A phenylalanine on a helix marks the binding site on the target, a stress-response A/B barrel domain-containing protein from Alphaproteobacteria. The binder is a nanobody. All structures here are modeled, and every verdict on binding is a prediction drawn from them, not a measurement.

Target sequence: MINHIVLFKFKESLSLQDIDHLFTQIRKLSEFFPGIQNFSWGPNNSSYGLNRGFEYALFLQFDSEETRKQYGAHPLNEEISEKIVRPALENGLESSLVVDFETV

Starting nanobody: EVQLQASGGGLVQAGGSLRLSCAASGRTFSDISMAWFRQAPGKEREFVTAIISALDLDSYTDSVKGRFTISRDNAKNTVYLEMNSLKPEDTAVYYCATILRRNVVNIYYADAMHYWGQGTQVTVSS

Predicted structure:
Amino acid sequence: MINHIVLFKFKESLSLQDIDHLFTQIRKLSEFFPGIQNFSWGPNNSSYGLNRGFEYALFLQFDSEETRKQYGAHPLNEEISEKIVRPALENGLESSLVVDFETV
Amino acid sequence: EVQLQASGGGLVQAGGSLRLSCAASGRTFSDISMAWFRQAPGKEREFVTAIISALDLDSYTDSVKGRFTISRDNAKNTVYLEMNSLKPEDTAVYYCATILRRNVVNIYYADAMHYWGQGTQVTVSS
Repeated sequence: MINHIVLFKFKESLSLQDIDHLFTQIRKLSEFFPGIQNFSWGPNNSSYGLNRGFEYALFLQFDSEETRKQYGAHPLNEEISEKIVRPALENGLESSLVVDFETV
Repeated sequence: EVQLQASGGGLVQAGGSLRLSCAASGRTFSDISMAWFRQAPGKEREFVTAIISALDLDSYTDSVKGRFTISRDNAKNTVYLEMNSLKPEDTAVYYCATILRRNVVNIYYADAMHYWGQGTQVTVSS
């Protein structure tokens, strides 16, 4: 099981509805991949003072490396990334952080 | 069952425009993803564009981006393909097709389509 975490810094101009729409589109895409499970997202509510400006997080799990490769390289994932996610980010690649790890 | 009817093809000079229509009968389009494919002589059918209803998104092959626009009129149960700035390499038989919701991630591949319409010929002269 591979855990996939993405943290986001969104532009200040995005409304809460825009943010909800963005994550709704990602969730809908993930539902078409049988090997993806446990999709969730939410605002960063950590009280440690260590969020580094990342205000939202996404979580999902891949059942295999094969599923991760299929999802990551999929043209629909690229369409959503290009049309929805990247325009929403405050400062390009610095506005997202991706962590993948296997459960030990 | 869904029956699809593509129309609007014809002969046009390079730089010209055409509008293709794909009318469906048997059910509404509002919950169905639809794709346009084209087949040039001696080649396999290739993806052109799609409305991906499940994701509220449209997608285009690179060679037509900025020139072609896909749209839908749910009242008429019809999908349109507006083709502008046509080039001789756009010459092909154009087909519309549907895909099952569970297979939508394969919308780019002709062999994943569920129903095909009859083709309409587009010929672009130099």

Numbering is sequential along each chain rather than by an antibody scheme. Initially, CDR2 and CDR3 both touch the target's Phe32, with CDR2 extending to Gln25 and Lys83, and CDR3 to His74 and Pro75. Substituted residues always belong to the binder, and their contact partners to the target.

## Candidate 1: L57I and Y108R

Leu57 in CDR2 rests against Ile80, and Tyr108 in CDR3 against Pro75 and Leu76. With both replaced, predicted engagement of the target wanes, and the starting design stays. The variant has no reliable modeled placement. Putting charged arginine on a nonpolar patch is a plausible cause.

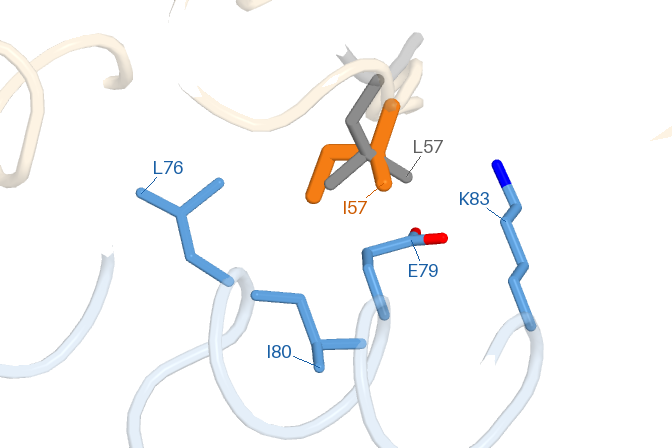
L57I beside target Glu79 and Ile80, with the old side chain gray, the new one orange and target residues blue. Throughout, dashed lines are the polar contacts of just the one model drawn; the text goes by what most predictions agree on, which may be fewer bonds.

## Candidate 2: R101E and V105L

In CDR3, Arg101 touches Phe32, while Val105 contacts Phe32, Phe33, His74 and Leu76 and hydrogen-bonds to His74 through the backbone. The predicted result of changing both is a large enhancement of binding, and this becomes the running best. Glu101 still touches Phe32, and Leu105 keeps all of valine's partners except Leu76. Leucine may fit the aromatic cluster better, but the charge reversal could matter as well.

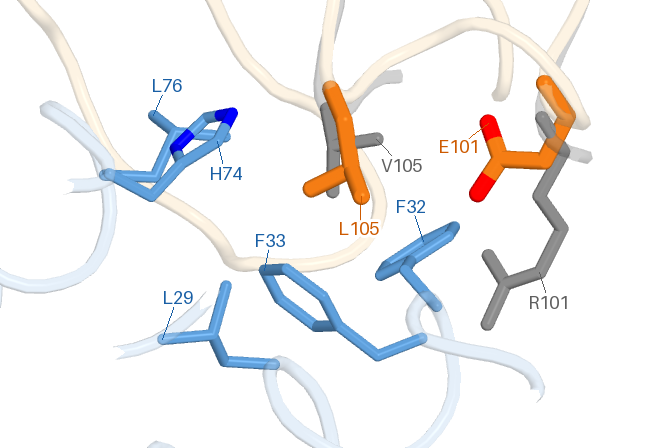
V105L and R101E with target Phe32, Phe33 and His74.

## Candidate 3: L55H, L105R and Y108F

Leu55 in CDR2 lies against Lys28, Leu29, Phe32 and Leu76, with a backbone hydrogen bond to Gln25. Leu105 occupies the aromatic cluster, and Tyr108 covers Pro75 and Leu76. Given these substitutions, the variant is expected to fall far short of the running best. No dependable complex emerges, perhaps because two largely nonpolar sites receive polar or charged groups.

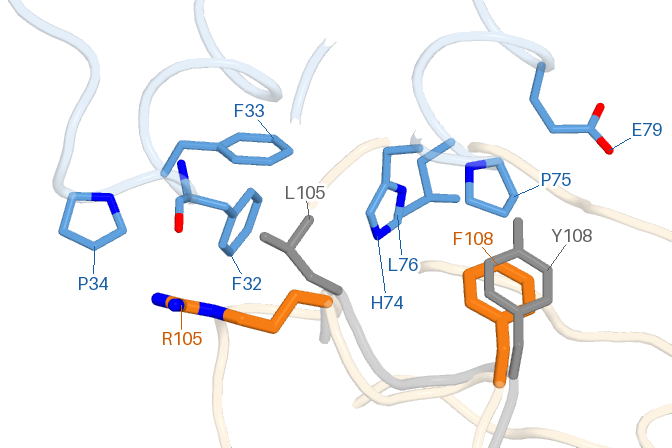
L105R and Y108F, overlaid on the earlier design's pose, near target Phe32, His74 and Pro75.

## Candidate 4: L55N and L57V

Leu55 sits by Lys28, Leu29, Phe32 and Leu76, and Leu57 now leans on Glu79. Replacing them seems to diminish predicted affinity sharply. The model cannot place the variant with confidence. Asparagine is polar and valine is shorter, so CDR2 probably loses hydrophobic coverage.

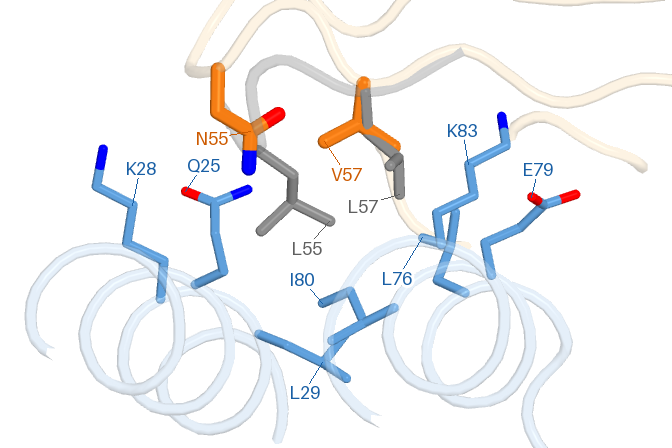
L55N and L57V, overlaid on the earlier design's pose, near target Leu29, Leu76 and Glu79.

## Candidate 5: A54V and V104I

Ala54 in CDR2 and Val104 in CDR3 both touch Phe32. It seems that the pair of substitutions is favorable to predicted binding, and both are carried forward. Val54 and Ile104 keep the same partner, and their added carbons may cover its ring more fully.

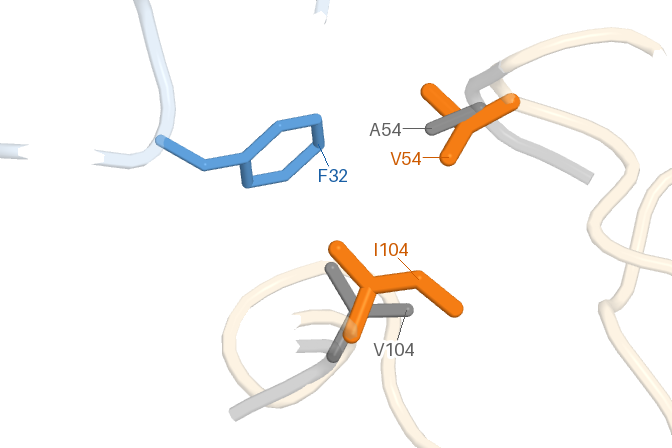
A54V and V104I with target Phe32.

## Candidate 6: L105I and Y108F

Leu105 contacts Phe32, Phe33 and His74, and Tyr108 contacts Pro75 and Leu76. As a variant of the running best, this candidate is a weaker binder in the model and is dropped. Those contacts all survive, and Phe108 adds His74, so they do not explain the decline. Isoleucine's earlier branch point or the missing tyrosine hydroxyl may be responsible.

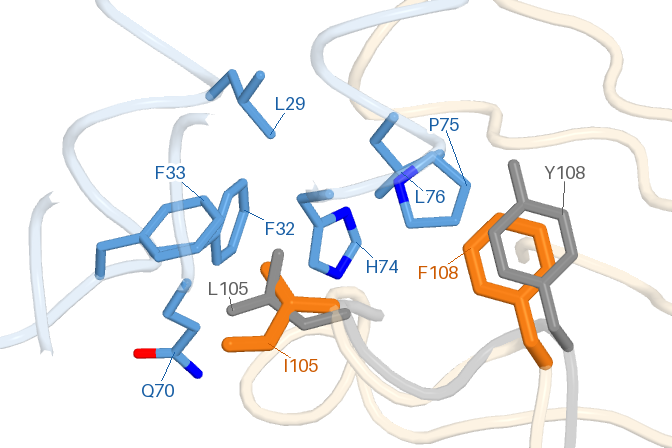
L105I and Y108F with target Phe33, His74, Pro75 and Leu76.

## Candidate 7: L57I, D58T and H114A

Leu57 touches Ile80 in this model, Asp58 has a backbone hydrogen bond to Lys83, and His114 in CDR3 has no lasting partner. Predicted engagement persists essentially unchanged, so the running best stays. Ile57 only grazes Leu76, Glu79, Ile80 and Ile84. Thr58 keeps the backbone bond, which needs no acidic side chain.

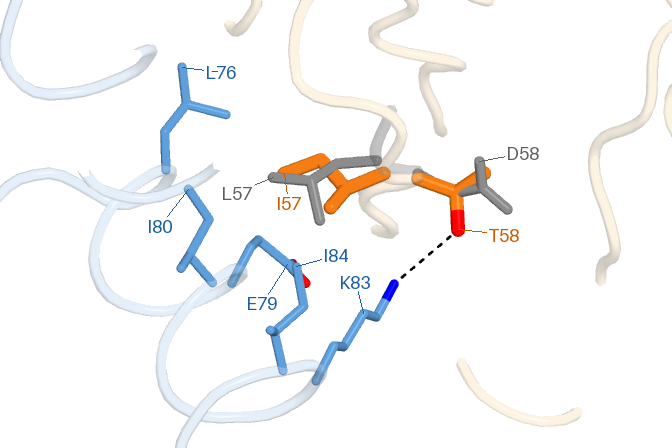
L57I and D58T near target Ile80, Lys83 and Ile84.

## Candidate 8: V54Y, D58N and I104L

Val54 and Ile104 rest on Phe32, and Asp58 bonds to Lys83. The predicted consequence of these three substitutions is impaired binding, and none is kept. The contacts remain, and Tyr54 adds packing and a backbone hydrogen bond with Lys28. Compact side chains branched near the backbone may suit Phe32 better, though no single substitution is isolated.

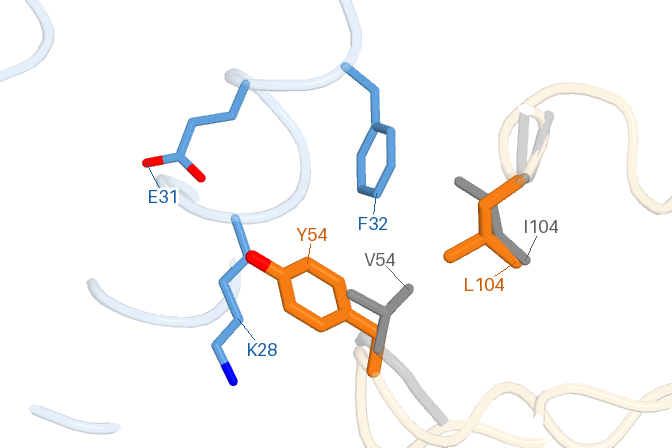
V54Y and I104L with target Lys28 and Phe32.

## Candidate 9: L55I, N103D and Y109Q

Leu55 contacts Lys28, Leu29 and Phe32 and bonds to Gln25, while Asn103 and Tyr109 in CDR3 have no consistent partners. Given these substitutions, the variant is expected to surpass the running best, and it takes over. Ile55 keeps all but Phe32, and positions 103 and 109 stay clear of the target. The binder's Asp56 now packs against and hydrogen-bonds to His21 and gains a backbone bond to Gln25, while Leu57 leaves Ile80. A small shift of CDR2 toward these polar partners may explain the gain.

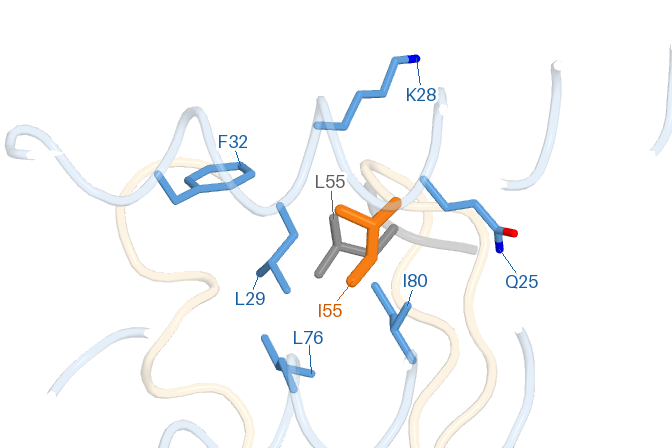
L55I with target Gln25, Lys28, Leu29 and Phe32.

## Candidate 10: S59D and L105Q

Ser59 in CDR2 hydrogen-bonds to Glu79, and Leu105 sits among Phe32, Phe33 and His74. The two substitutions seem to diminish predicted affinity greatly and are discarded. The modeled binding position is uncertain. Aspartate would put a negative charge beside Glu79, and glutamine a polar amide among the rings, so either could be the cause.

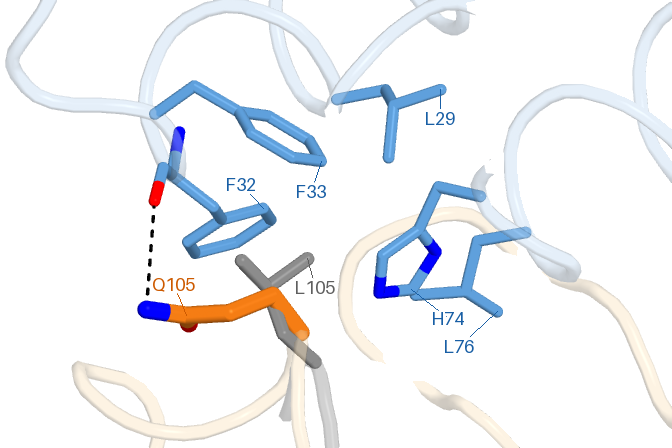
L105Q near target Phe32, Phe33 and His74.

## Candidate 11: D58T and H114A

Asp58 now only brushes Glu79, and His114 has no regular contact. These substitutions seem inconsequential for predicted binding and are not retained. Thr58 forms backbone and side-chain hydrogen bonds with Lys83, and the binder's Leu57 regains Ile80. Bonds to a flexible lysine may add little because water competes for it.

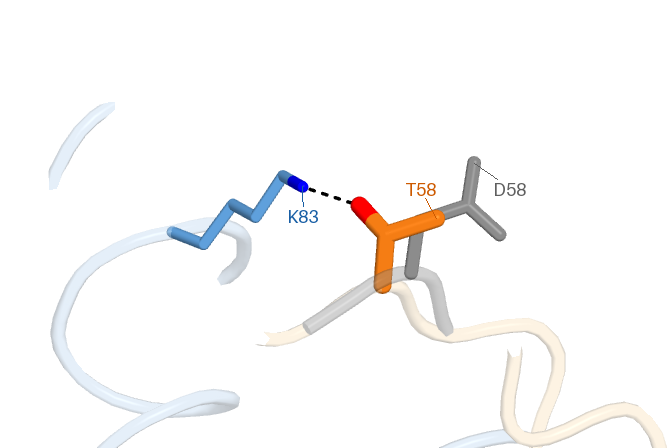
D58T with target Lys83.

## Candidate 12: L57I and H114A

Leu57 lies against Glu79 and Ile84, and His114 has no stable partner. This variant is predicted to be about as effective a binder as the running best, which stays. Ile57 keeps both contacts, and the binder's Ile55 picks up Ile80. Either isomer appears to suit position 57, which points to Y108R as the likelier problem in candidate 1.

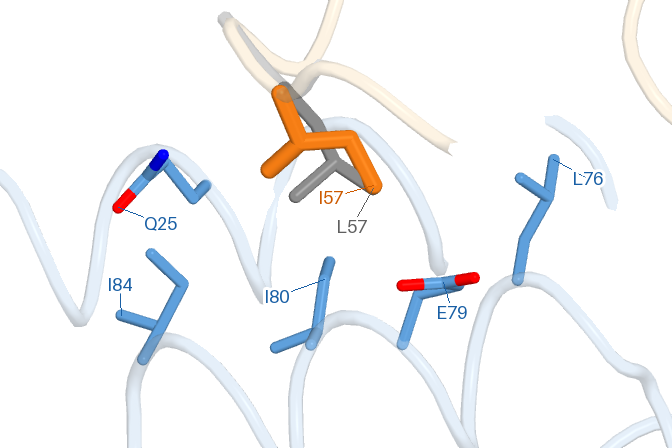
L57I near target Glu79, Ile80 and Ile84.

## Candidate 13: S30E and D58T

Ser30 in CDR1 makes no sustained contact, and Asp58 grazes Glu79. Modeled engagement holds at about the same level, and neither substitution is adopted. Glu30 finds no partner, Thr58 again bonds to Lys83, and the binder's Leu57 returns to Ile80. These additions again appear to be worth little.

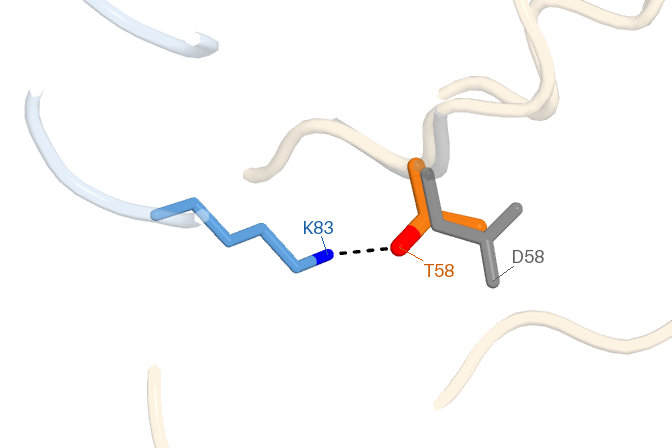
D58T beside target Lys83.

## Candidate 14: D56H and L105Y

Asp56 bonds to His21 and Gln25, and Leu105 contacts Phe32, Phe33 and His74. Changing both brings a large predicted impairment, so the running best stands. His56 loses His21 and scarcely reaches Gln25. Tyr105 adds Leu29, Leu76 and Asn77, hydrogen-bonding to the last, but the binder's Val54 leaves Phe32 and its Ile107 leaves Leu76 as contacts reshuffle. The bulky ring may displace its neighbors, and the lost Asp56 bonds may also be costly.

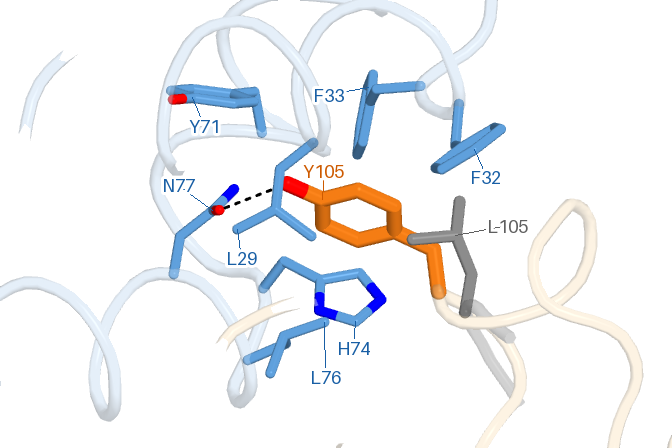
L105Y with target Leu29, Phe32, Phe33, His74 and Asn77.

## Candidate 15: E101Y and L105T

Glu101 touches Phe32, and Leu105 sits in the aromatic cluster. Given both substitutions, the variant is expected to bind far less well than the running best. Both positions keep their partners, while the binder's Ile107 loses Leu76 and its Leu57 gains Lys83. Small, polar threonine may fill the cluster poorly, though the loss of glutamate could contribute.

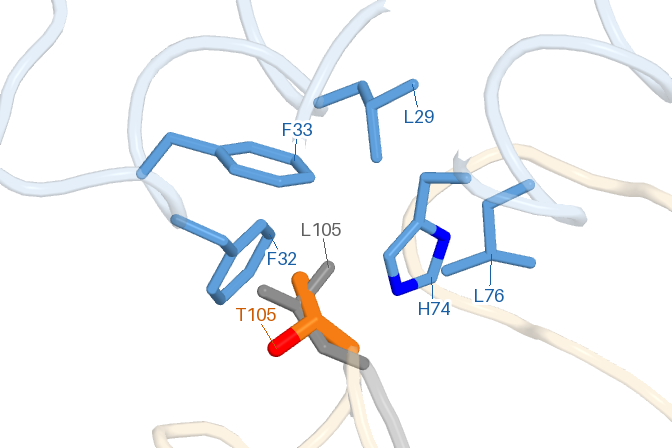
L105T with target Phe32, Phe33 and His74.

## Candidate 16: S59N and E101L

Ser59 hydrogen-bonds to Glu79, and Glu101 lies against Phe32. Replacing them seems to cut predicted affinity substantially, and the variant is set aside. Asn59 touches Glu79 without the bond, Leu101 stays on Phe32, and the binder's Ile52 gains Leu76. The lost hydrogen bond, the lost charge or both may account for the result.

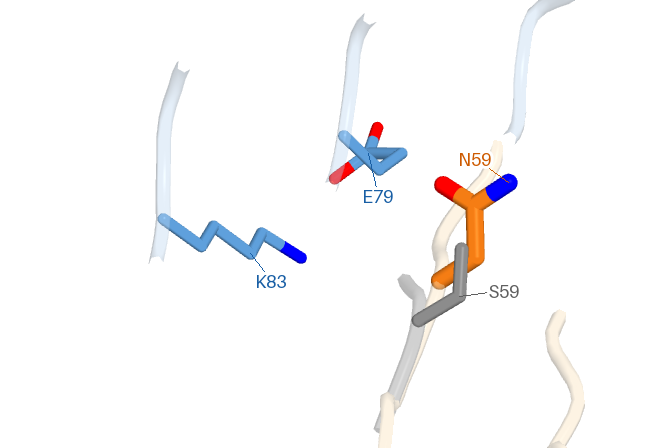
S59N near target Glu79 and Lys83.

## Candidate 17: L105V and Y108F

Leu105 contacts Phe32, Phe33 and His74, and Tyr108 covers Pro75 and Leu76. This pair of substitutions seems strongly unfavorable to predicted binding and is not kept. Val105 retains Phe33 and His74 but no longer reaches Phe32, while Phe108 keeps tyrosine's partners. Valine's shorter reach is a plausible reason, although Y108F is never tested alone.

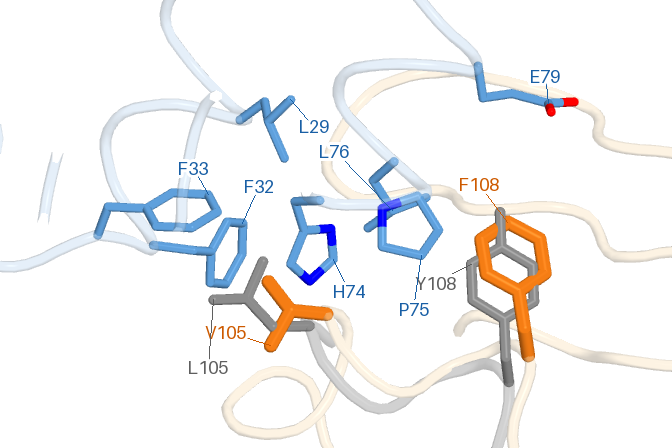
L105V and Y108F with target Phe32, Phe33, His74 and Pro75.

## The final design and the target's preferences

Candidate 9 is the best overall, carrying A54V, L55I, R101E, N103D, V104I, V105L and Y109Q. It has a confidently modeled interface and is predicted to bind far better than the starting design.

Final nanobody: EVQLQASGGGLVQAGGSLRLSCAASGRTFSDISMAWFRQAPGKEREFVTAIISVIDLDSYTDSVKGRFTISRDNAKNTVYLEMNSLKPEDTAVYYCATILERDILNIYQADAMHYWGQGTQVTVSS

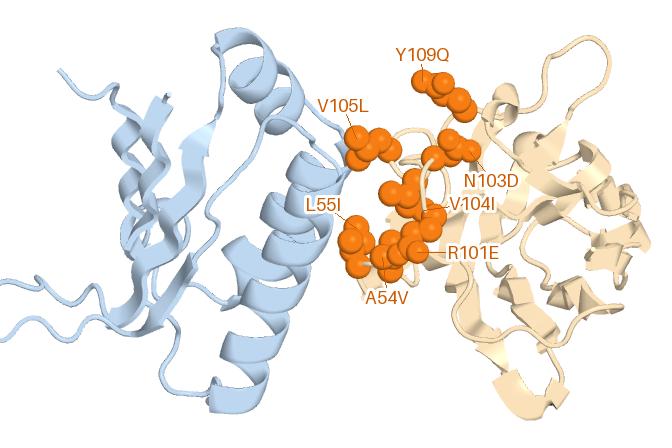
The final complex, with the target pale blue, the binder pale orange and side chains that differ from the start as orange spheres.

Because substitutions come in groups, preferences at single positions are inferences. The predictions favor aliphatic side chains around the target's Phe32: valine at binder position 54, isoleucine at 104 and leucine at 105, which also meets Phe33 and His74. Glutamate is the preferred residue at 101, for reasons its contacts do not reveal. The binder's Ile55 covers Lys28 and Leu29, while its Ile107 and Tyr108 cover the Pro75 and Leu76 patch.

Among polar contacts, the predictions favor the binder's Asp56 bonding to His21 and Gln25, and its Ser59 bonding to Glu79. Position 57 accepts leucine or isoleucine, and 58 aspartate or threonine. The models argue against polar residues at 55, an acid facing Glu79, replacing Tyr108, and making position 105 shorter, polar, charged or aromatic, even when doing so adds contacts.